# Exploring an antibody interface with a cyclophilin-like domain

The target is a bacterial cyclophilin-like domain-containing protein.

Target sequence: MKDIILHIGDRKIPAVLNDTVAAKDFETRLPFHTAGYDSGIDYCCTAKEGKSDPNERQAGWKNGDINLAGGWFALLYAGEEGSKAYEDLMIIGRLEDVNDLKGLPKAIEITVTAAD

Starting antibody Fv, numbered sequentially along each chain: VH: QVQLVESGGGVVRPGRSLRLSCAASGFTFSSHAMNWVRQAPGKGLEWVAYISLRGFLKYYRDSVKGRFTISRDDSKNTLYLQMNSLRTEDTAVYYCARFRDKFLEDDDDDDDLDVWGLGTTVTVSS VL: DIVMTQSPLSLSVTPGEPASISCRSSQSLKYYLGINLLDWYLQKPGHSPQLLIYLASNRYSGVPDRFSGSGSGTEYTLKISRVEAEDVGVYYCMQGRTDEPTFGQGTKLEIK

Co-folded model of the target and the binder:
């Protein structure tokens, strides 16, 4: 597992990558820059997919999960109760505290760095 | 009043350069991604380039990669397009545009407006 | 690149009659919550483009209710219930699925 920081404006938001193939591949792409918008359940940001293991895809999320699939880097903050309807997620990590997203504007630009 | 005003168009020969400017007013320029879109005479709209709100992300249509550079100066509320090695197929009206933010169903917020300039004409001919 | 294909490319309509314009994308424009990242623009003669419909079906501020959008995934439709003289121009669909948007070829609407 790898500690990372999401830099959004002047905020530094701690998160952790898991040990999936997709998370390890994503780690090689740091520093990673993206931009996105609040959808009502996540901040949905643009990202090319990288290496992944199809056996590590899952249905559903927990609020705080980070998804990298379908051309998106998504910071999921809501909607976990109905989320099992969505079957092709690639969860690569989690925010340490999903409440760190509160008060962010509708449009954001993120820089993701290693914590060290 | 929310406004985008392009300038810097003109008539040039192939292989030359032009720099387009787009002056923004009436909104917080630094909070929005910006785009250039062009339209050749009698043709449809064609996206050219994108720059993110902080300028870390820049994307270009394939036909202009390596020749065109999008940039922004937030202290001057100005978007730029540097166009090098111009070709006759680059002849068009060039619009700067601020597209509305994705996912919103309500457009009452002044920060979610869709705004286009009037365009500036670039003609590349021998 | 996501290719956007419009039909028809040209359309001539008697005032007061309906009009329908189709747009097809080479890839799905869907996101979660039933969101479809497809916008419609009108370019009136001599003017810059103006937004009509966003997220497939929502009218932009100031757009008359005779305009409606529908569709999902890869297939979308713009309808005008009763065409008026001010509706003349070229209509474009645009995908917002990526930060490299693409437009359809345009549909020119004229009055008979």
């Amino acid at each position: 597992m790898k500690d990372i920081i999401l830099h959004i404006g002047d905020r530094k938001i701690p998160a952790v990558l898991n040990d999936t193939v997709a998370a390890k591949d994503f780690e090689t792409r740091l520093p990673f820059h993206t931009a996105g918008y609040d959808s009502g359940i996540d901040y949905c940001c643009t990202a090319k997919e990288g290496k992944s293991d199809p056996n590590e895809r899952q249905a559903g999320w927990k609020n705080g999960d980070i998804n990298l699939a379908g051309g998106w880097f998504a910071l999921l903050y809501a909607g976990e109760e109905g989320s099992k309807a969505y079957e092709d997620l690639m969860i690569i990590g989690r925010l340490e505290d999903v409440n760190d997203l509160k008060g962010l504007p509708k449009a954001i630009e993120i820089t993701v760095t290693a914590a060290d | 009043q929310v406004q985008l005003v392009e300038s810097g168009g003109g008539v040039v020969r192939p292989g030359r350069s032009l720099r387009l400017s787009c002056a923004a007013s009436g909104f917080t320029f630094s909070s929005h991604a910006m785009n250039w879109v062009r339209q050749a005479p009698g043709k449809g709209l064609e996206w050219v380039a994108y720059i993110s709100l902080r300028g870390f992300l820049k994307y270009y249509r394939d036909s202009v990669k390596g020749r065109f550079t999008i940039s922004r100066d937030d202290s001057k509320n100005t978007l730029y397009l540097q166009m090098n090695s111009l070709r006759t197929e680059d002849t068009a009206v060039y619009y700067c545009a601020r597209f509305r933010d994705k996912f919103l169903e309500d457009d009452d917020d002044d920060d979610d407006l869709d705004v286009w300039g009037l365009g500036t004409t670039v003609t590349v001919s021998s | 690149d996501i290719v956007m294909t419009q039909s028809p490319l040209s359309l001539s309509v008697t005032p007061g009659e309906p009009a329908s314009i189709s747009c097809r994308s080479s890839q799905s424009l869907k996101y979660y919550l039933g969101i479809n990242l497809l916008d419609w623009y009108l370019q009136k003669p001599g003017h810059s483009p103006q937004l009509l419909i966003y997220l497939a079906s929502n009218r932009y501020s100031g757009v008359p209710d005779r305009f409606s959008g529908s569709g999902s995934g890869t297939e979308y439709t713009l309808k005008i219930s009763r065409v008026e003289a001010e509706d003349v121009g070229v209509y474009y669909c645009m995908q917002g699925r990526t930060d490299e948007p693409t437009f359809g070829q345009g549909t020119k609407l004229e009055i008979k």

All structures and outcomes here are computed predictions, not laboratory measurements.

## 1. What does L to N at heavy position 53 do?

Predicted affinity is much lower than for the parent, here the starting design. Heavy L53 rests against target E109 and hydrogen-bonds to it through the backbone. The candidate cannot be placed reliably, but the loss suggests this spot prefers a nonpolar side chain.

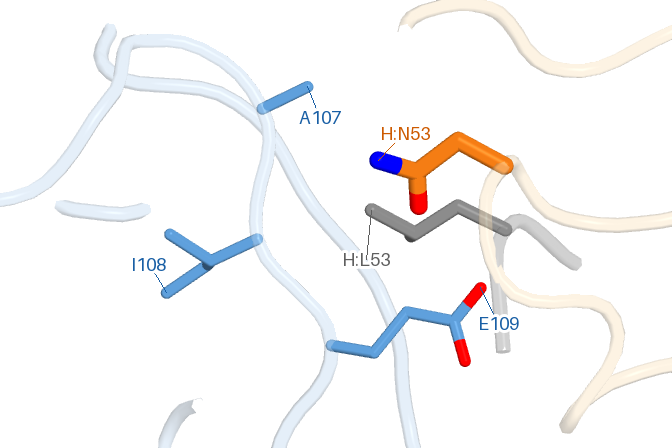
L to N at heavy position 53, with the old side chain gray, the new one orange and target A107, I108 and E109 blue. In every panel, a dashed line is a polar contact in that particular model; a bond that most other predictions lack is treated as absent in the text.

## 2. How does Y to R at light position 31 fare?

Computed binding goes down sharply. Light Y31 lies against target S39, D42, C44 and W72 and hydrogen-bonds to D42. R could in principle pair with that acid, yet no dependable complex emerges, so the ring probably matters.

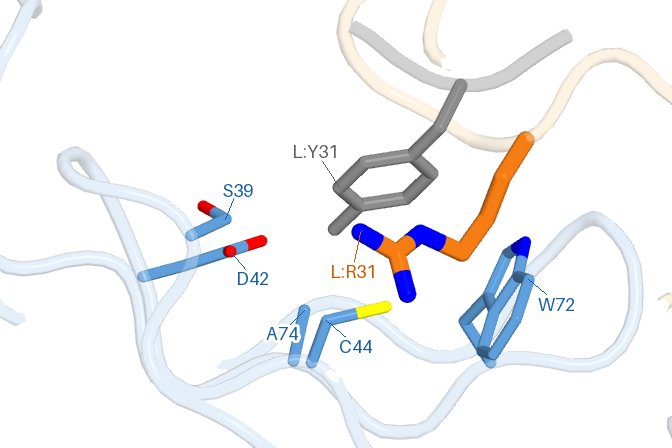
Y to R at light position 31, overlaid on the parent's pose near target D42, C44 and W72.

## 3. What follows from R to I at light position 97?

The candidate has far lower predicted affinity and an uncertain placement. Light R97 touches target W72 and hydrogen-bonds to the G70 backbone. An I side chain cannot donate that bond, which may explain the drop.

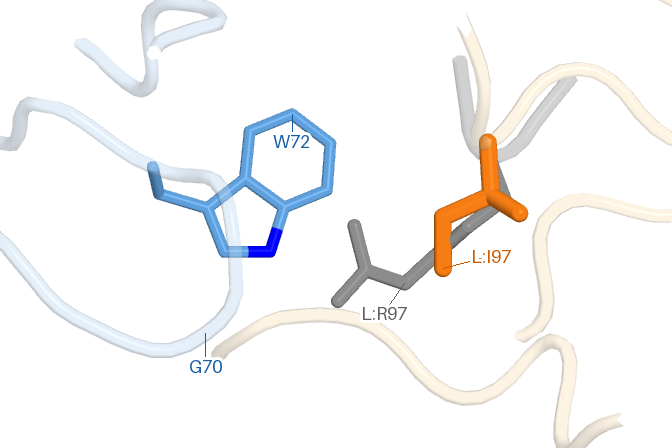
R to I at light position 97, overlaid on the parent's pose beside target G70 and W72.

## 4. What about D to Y at heavy position 101 with L to Y at light position 33?

Computed binding goes down steeply. In the parent, heavy D101 meets target Y37 and light L33 meets target I41. Either new ring might crowd its site, but without a trustworthy structure or separate tests, the cause stays open.

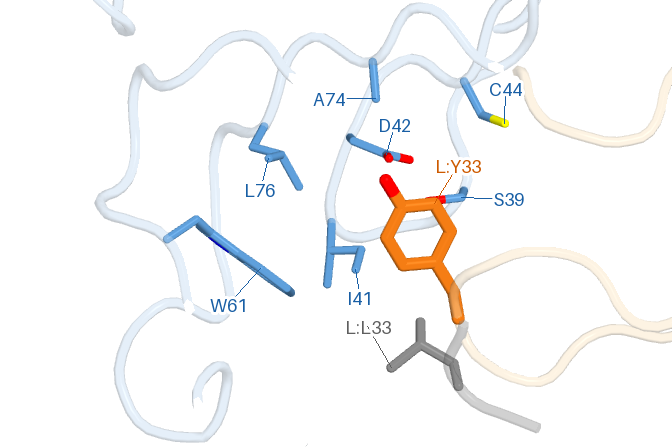
L to Y at light position 33, overlaid on the parent's pose near target I41, D42 and W61.

## 5. What happens with F to H at heavy position 103?

Predicted affinity is much lower. Heavy F103 nestles among target Y37, D38, S39 and C44. The candidate's contacts are unresolved, but a smaller, more polar ring plausibly suits this patch less well.

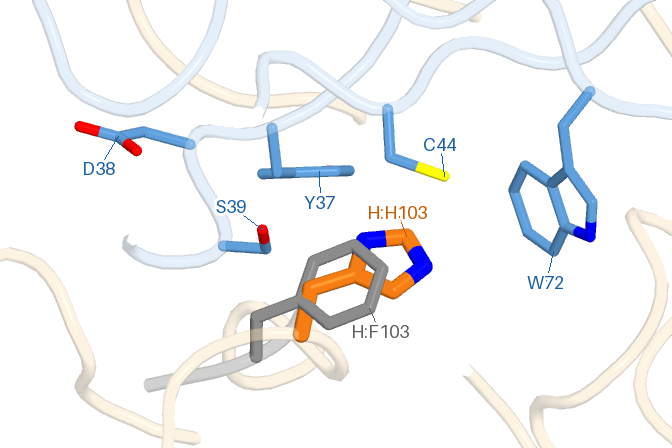
F to H at heavy position 103, with target Y37, D38, S39, C44 and W72.

## 6. How do Y to E at light position 31 and L to F at light position 33 combine?

Together they send computed binding far down, leaving no reliable pose. Light position 31 loses its ring and brings a negative charge toward target D42, while position 33 grows bulkier beside target I41. Either could be responsible.

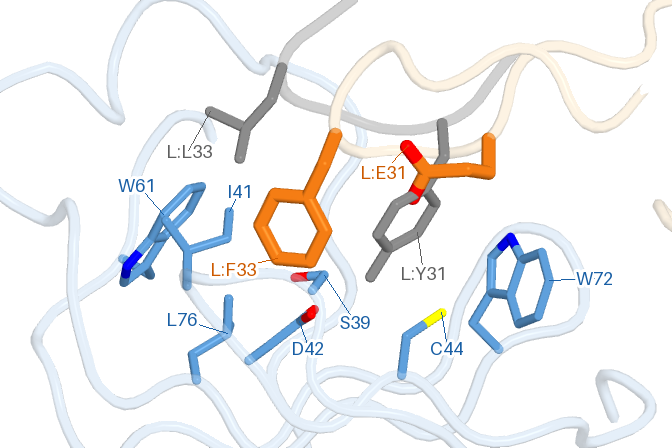
Y to E at light position 31 and L to F at light position 33, overlaid on the parent's pose near target I41, D42 and W72.

## 7. What does D to E at heavy position 109 change?

Predicted affinity is lower. Heavy D109 forms a salt bridge with target K106, whereas its replacement holds no lasting contact. Since the charge is the same, side-chain length seems to matter.

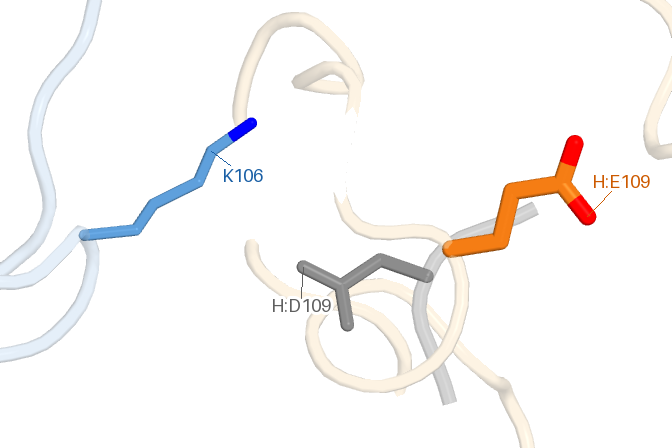
D to E at heavy position 109, with target K106.

## 8. How does A to H at heavy position 33 fare?

Computed binding goes up, and this candidate becomes the parent. Heavy A33, in CDR-H1, has no consistent contact. The larger H reaches target Y37 and hydrogen-bonds to the backbone of G36 and I108, apparently filling unused space with a ring that can also make polar contacts. Elsewhere, heavy S52, L53 and F103 gain packing against target E109, A107 and W72, respectively.

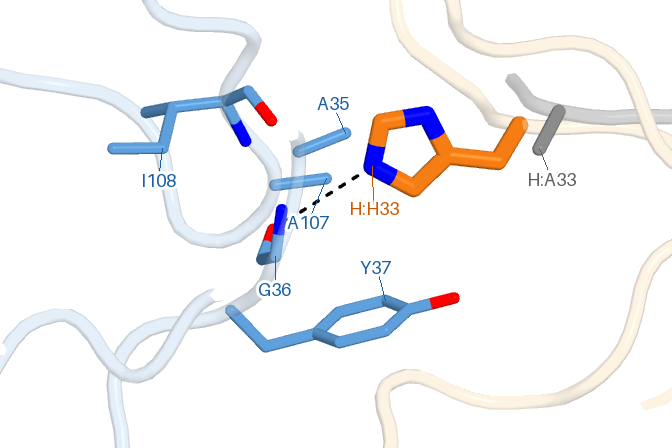
A to H at heavy position 33, with target G36, Y37 and I108.

## 9. What about S to I at heavy position 52 with L to Y at heavy position 53?

Predicted affinity ends up far lower, with the binding geometry undetermined. Heavy S52 hydrogen-bonds to target E109, and heavy L53 lies along target A107, I108 and E109. Losing the small hydroxyl side chain or adding bulk could disrupt this CDR-H2 fit.

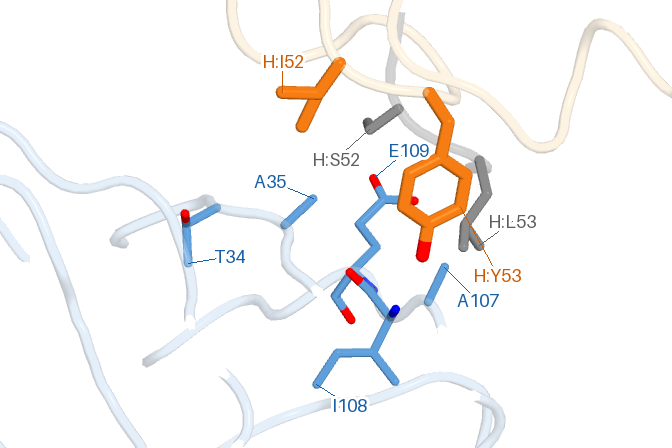
S to I at heavy position 52 and L to Y at heavy position 53, with target A107, I108 and E109.

## 10. What comes of R to E at heavy position 54 with Y to M at light position 32?

Predicted affinity is higher, and both mutations carry forward. Heavy E54 keeps the backbone bond to target E109 and hydrogen-bonds to the backbone of target G9, which R only touched. It also puts like charges close together at target E109.

Light M32 retains target I41 and Y86, trading contact with L89 and a hydrogen bond to N67 for contact with W61. Its flexible, nonpolar chain may suit these hydrophobic neighbors, but neither mutation can be credited alone.

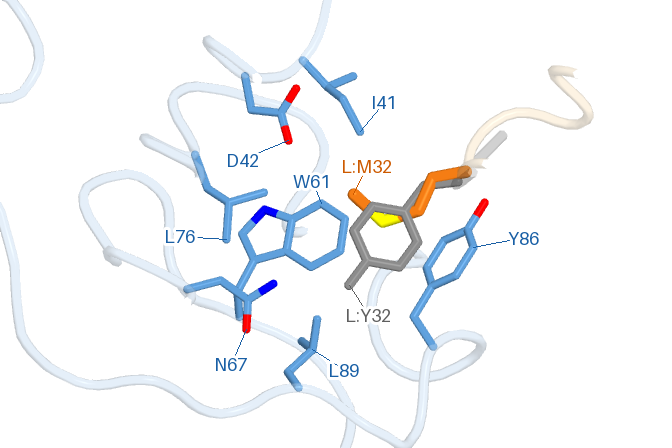
Y to M at light position 32, with target I41, W61, N67, Y86 and L89.

## 11. What does F to R at heavy position 56 do?

Computed binding is about level, so the parent stays. The ring's packing against target H33 and E109 disappears, as does the hydrogen bond from light D99 to target T46. The backbone bond to target E109 survives, perhaps explaining the tolerance.

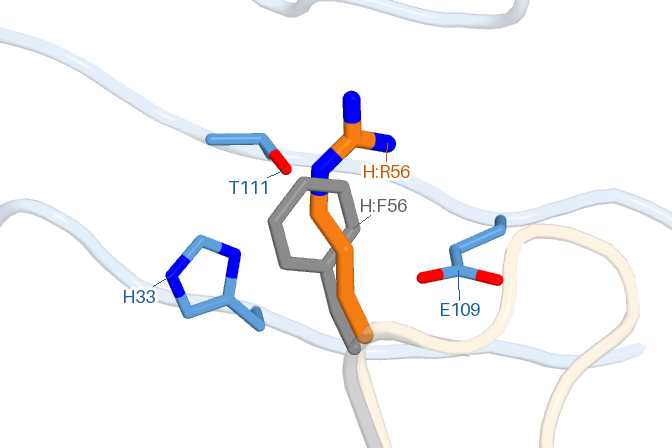
F to R at heavy position 56, with target H33, E109 and T111.

## 12. How do H to S at heavy position 33 and F to T at heavy position 103 combine?

Computed binding goes down, and the antibody sits differently. Heavy S33 only grazes target G40, where H engaged G36 and Y37. Heavy T103 keeps none of the ring's contacts with target Y37, D38, S39, C44 and W72. Shrinking both residues likely removes support for the parent's pose.

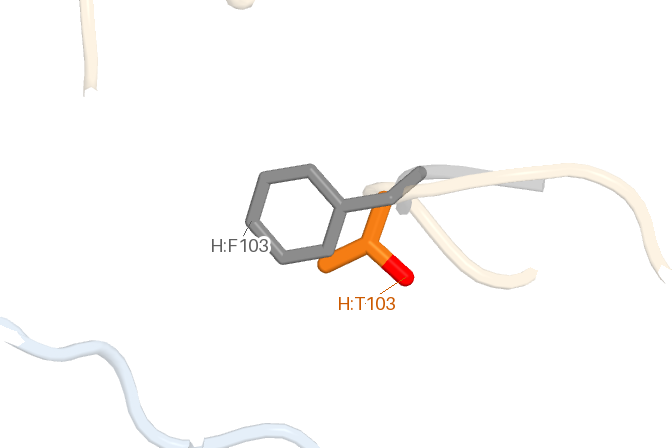
F to T at heavy position 103, with the parent overlaid on the new pose and no target residue near enough to draw.

## 13. What about L to W at heavy position 53 with R to N at light position 97?

This pair's predicted affinity is much lower, and no convincing arrangement appears. W may be too large against target A107 through E109, and N too short to reach target G70 and W72.

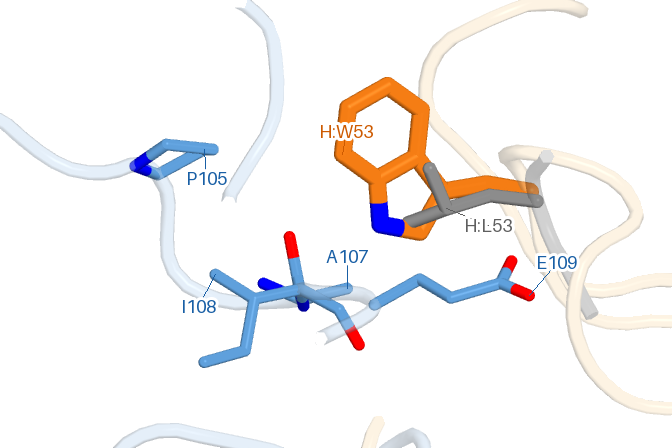
L to W at heavy position 53, overlaid on the parent's pose near target A107, I108 and E109.

## 14. What follows from L to N at heavy position 53 with D to E at heavy position 112?

Computed binding goes down a long way. Heavy N53 touches target I108 and hydrogen-bonds to the E109 backbone, but gives up packing against A107 and E109. Heavy E112 preserves the salt bridge to target K106, and heavy H33 picks up target A107. These modest shifts hardly explain so large a loss, though candidate 1 makes N53 the likelier cause.

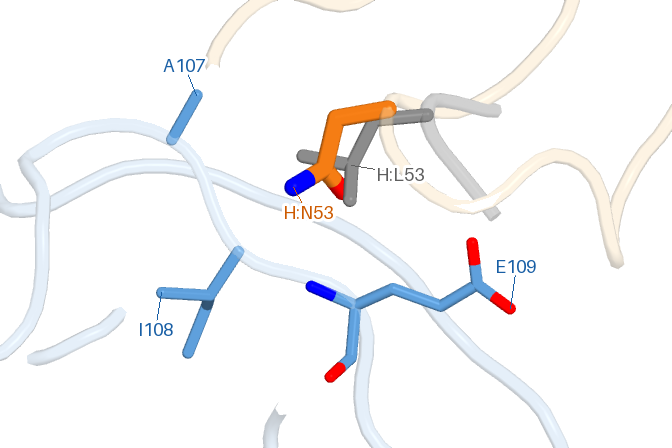
L to N at heavy position 53, with target A107, I108 and E109.

## 15. What happens with F to R at heavy position 56 and D to N at heavy position 101?

Predicted affinity is higher, and both mutations are kept. Heavy R56 loses target H33 but holds on to E109. Heavy N101 still touches target Y37 and adds a hydrogen bond to the D38 backbone. Heavy Y59 replaces light D99 in hydrogen-bonding to target T46, and heavy F103 loses contact with target D38.

Because R56 alone makes little difference to the same parent, the gain probably involves N101, alone or through the pairing. Its amide can donate a hydrogen bond and removes a negative charge near acidic target D38.

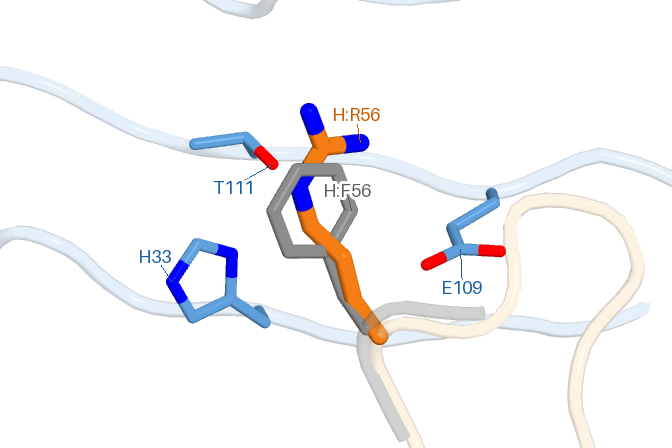
F to R at heavy position 56, beside target H33, E109 and T111.

## What does this target want from a binder?

Candidate 15 is the best overall, with far higher predicted affinity than the start. Its new residues are heavy H33, E54, R56 and N101, and light M32.

Final sequence: VH: QVQLVESGGGVVRPGRSLRLSCAASGFTFSSHHMNWVRQAPGKGLEWVAYISLEGRLKYYRDSVKGRFTISRDDSKNTLYLQMNSLRTEDTAVYYCARFRNKFLEDDDDDDDLDVWGLGTTVTVSS VL: DIVMTQSPLSLSVTPGEPASISCRSSQSLKYMLGINLLDWYLQKPGHSPQLLIYLASNRYSGVPDRFSGSGSGTEYTLKISRVEAEDVGVYYCMQGRTDEPTFGQGTKLEIK

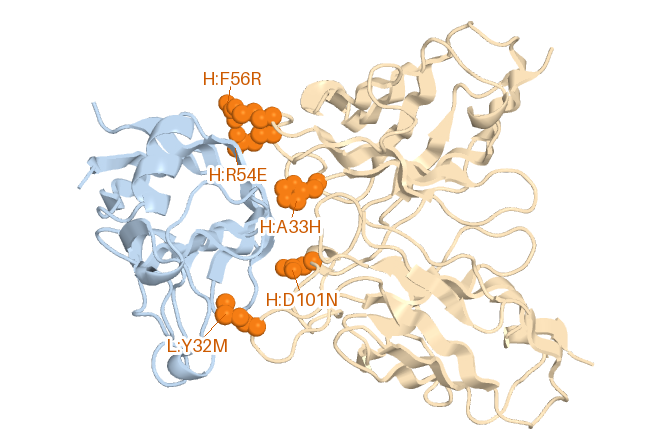
The final complex, with the target pale blue, the binder pale orange and side chains that differ from the start as orange spheres.

The predictions favor aromatic rings at heavy position 103 and light position 31 against target C44 and W72, with light R97 reaching the target's G70 backbone. Along target A107 through E109, they favor small, polar heavy S52 beside medium-sized, nonpolar L53. Heavy D109 and D112 supply acids for target K106.

Gains in computed binding accompany side chains that hydrogen-bond to the target's backbone, notably heavy H33 and probably N101. Heavy E54 and light M32 are supported only as a pair, while heavy position 56 accepts F or R.

The predictions argue against replacing those aromatic rings with polar residues, making heavy position 53 polar, shortening light R97 or lengthening heavy D109. Large rings at heavy position 53 and light position 33 also look unfavorable, though they appear only alongside other mutations.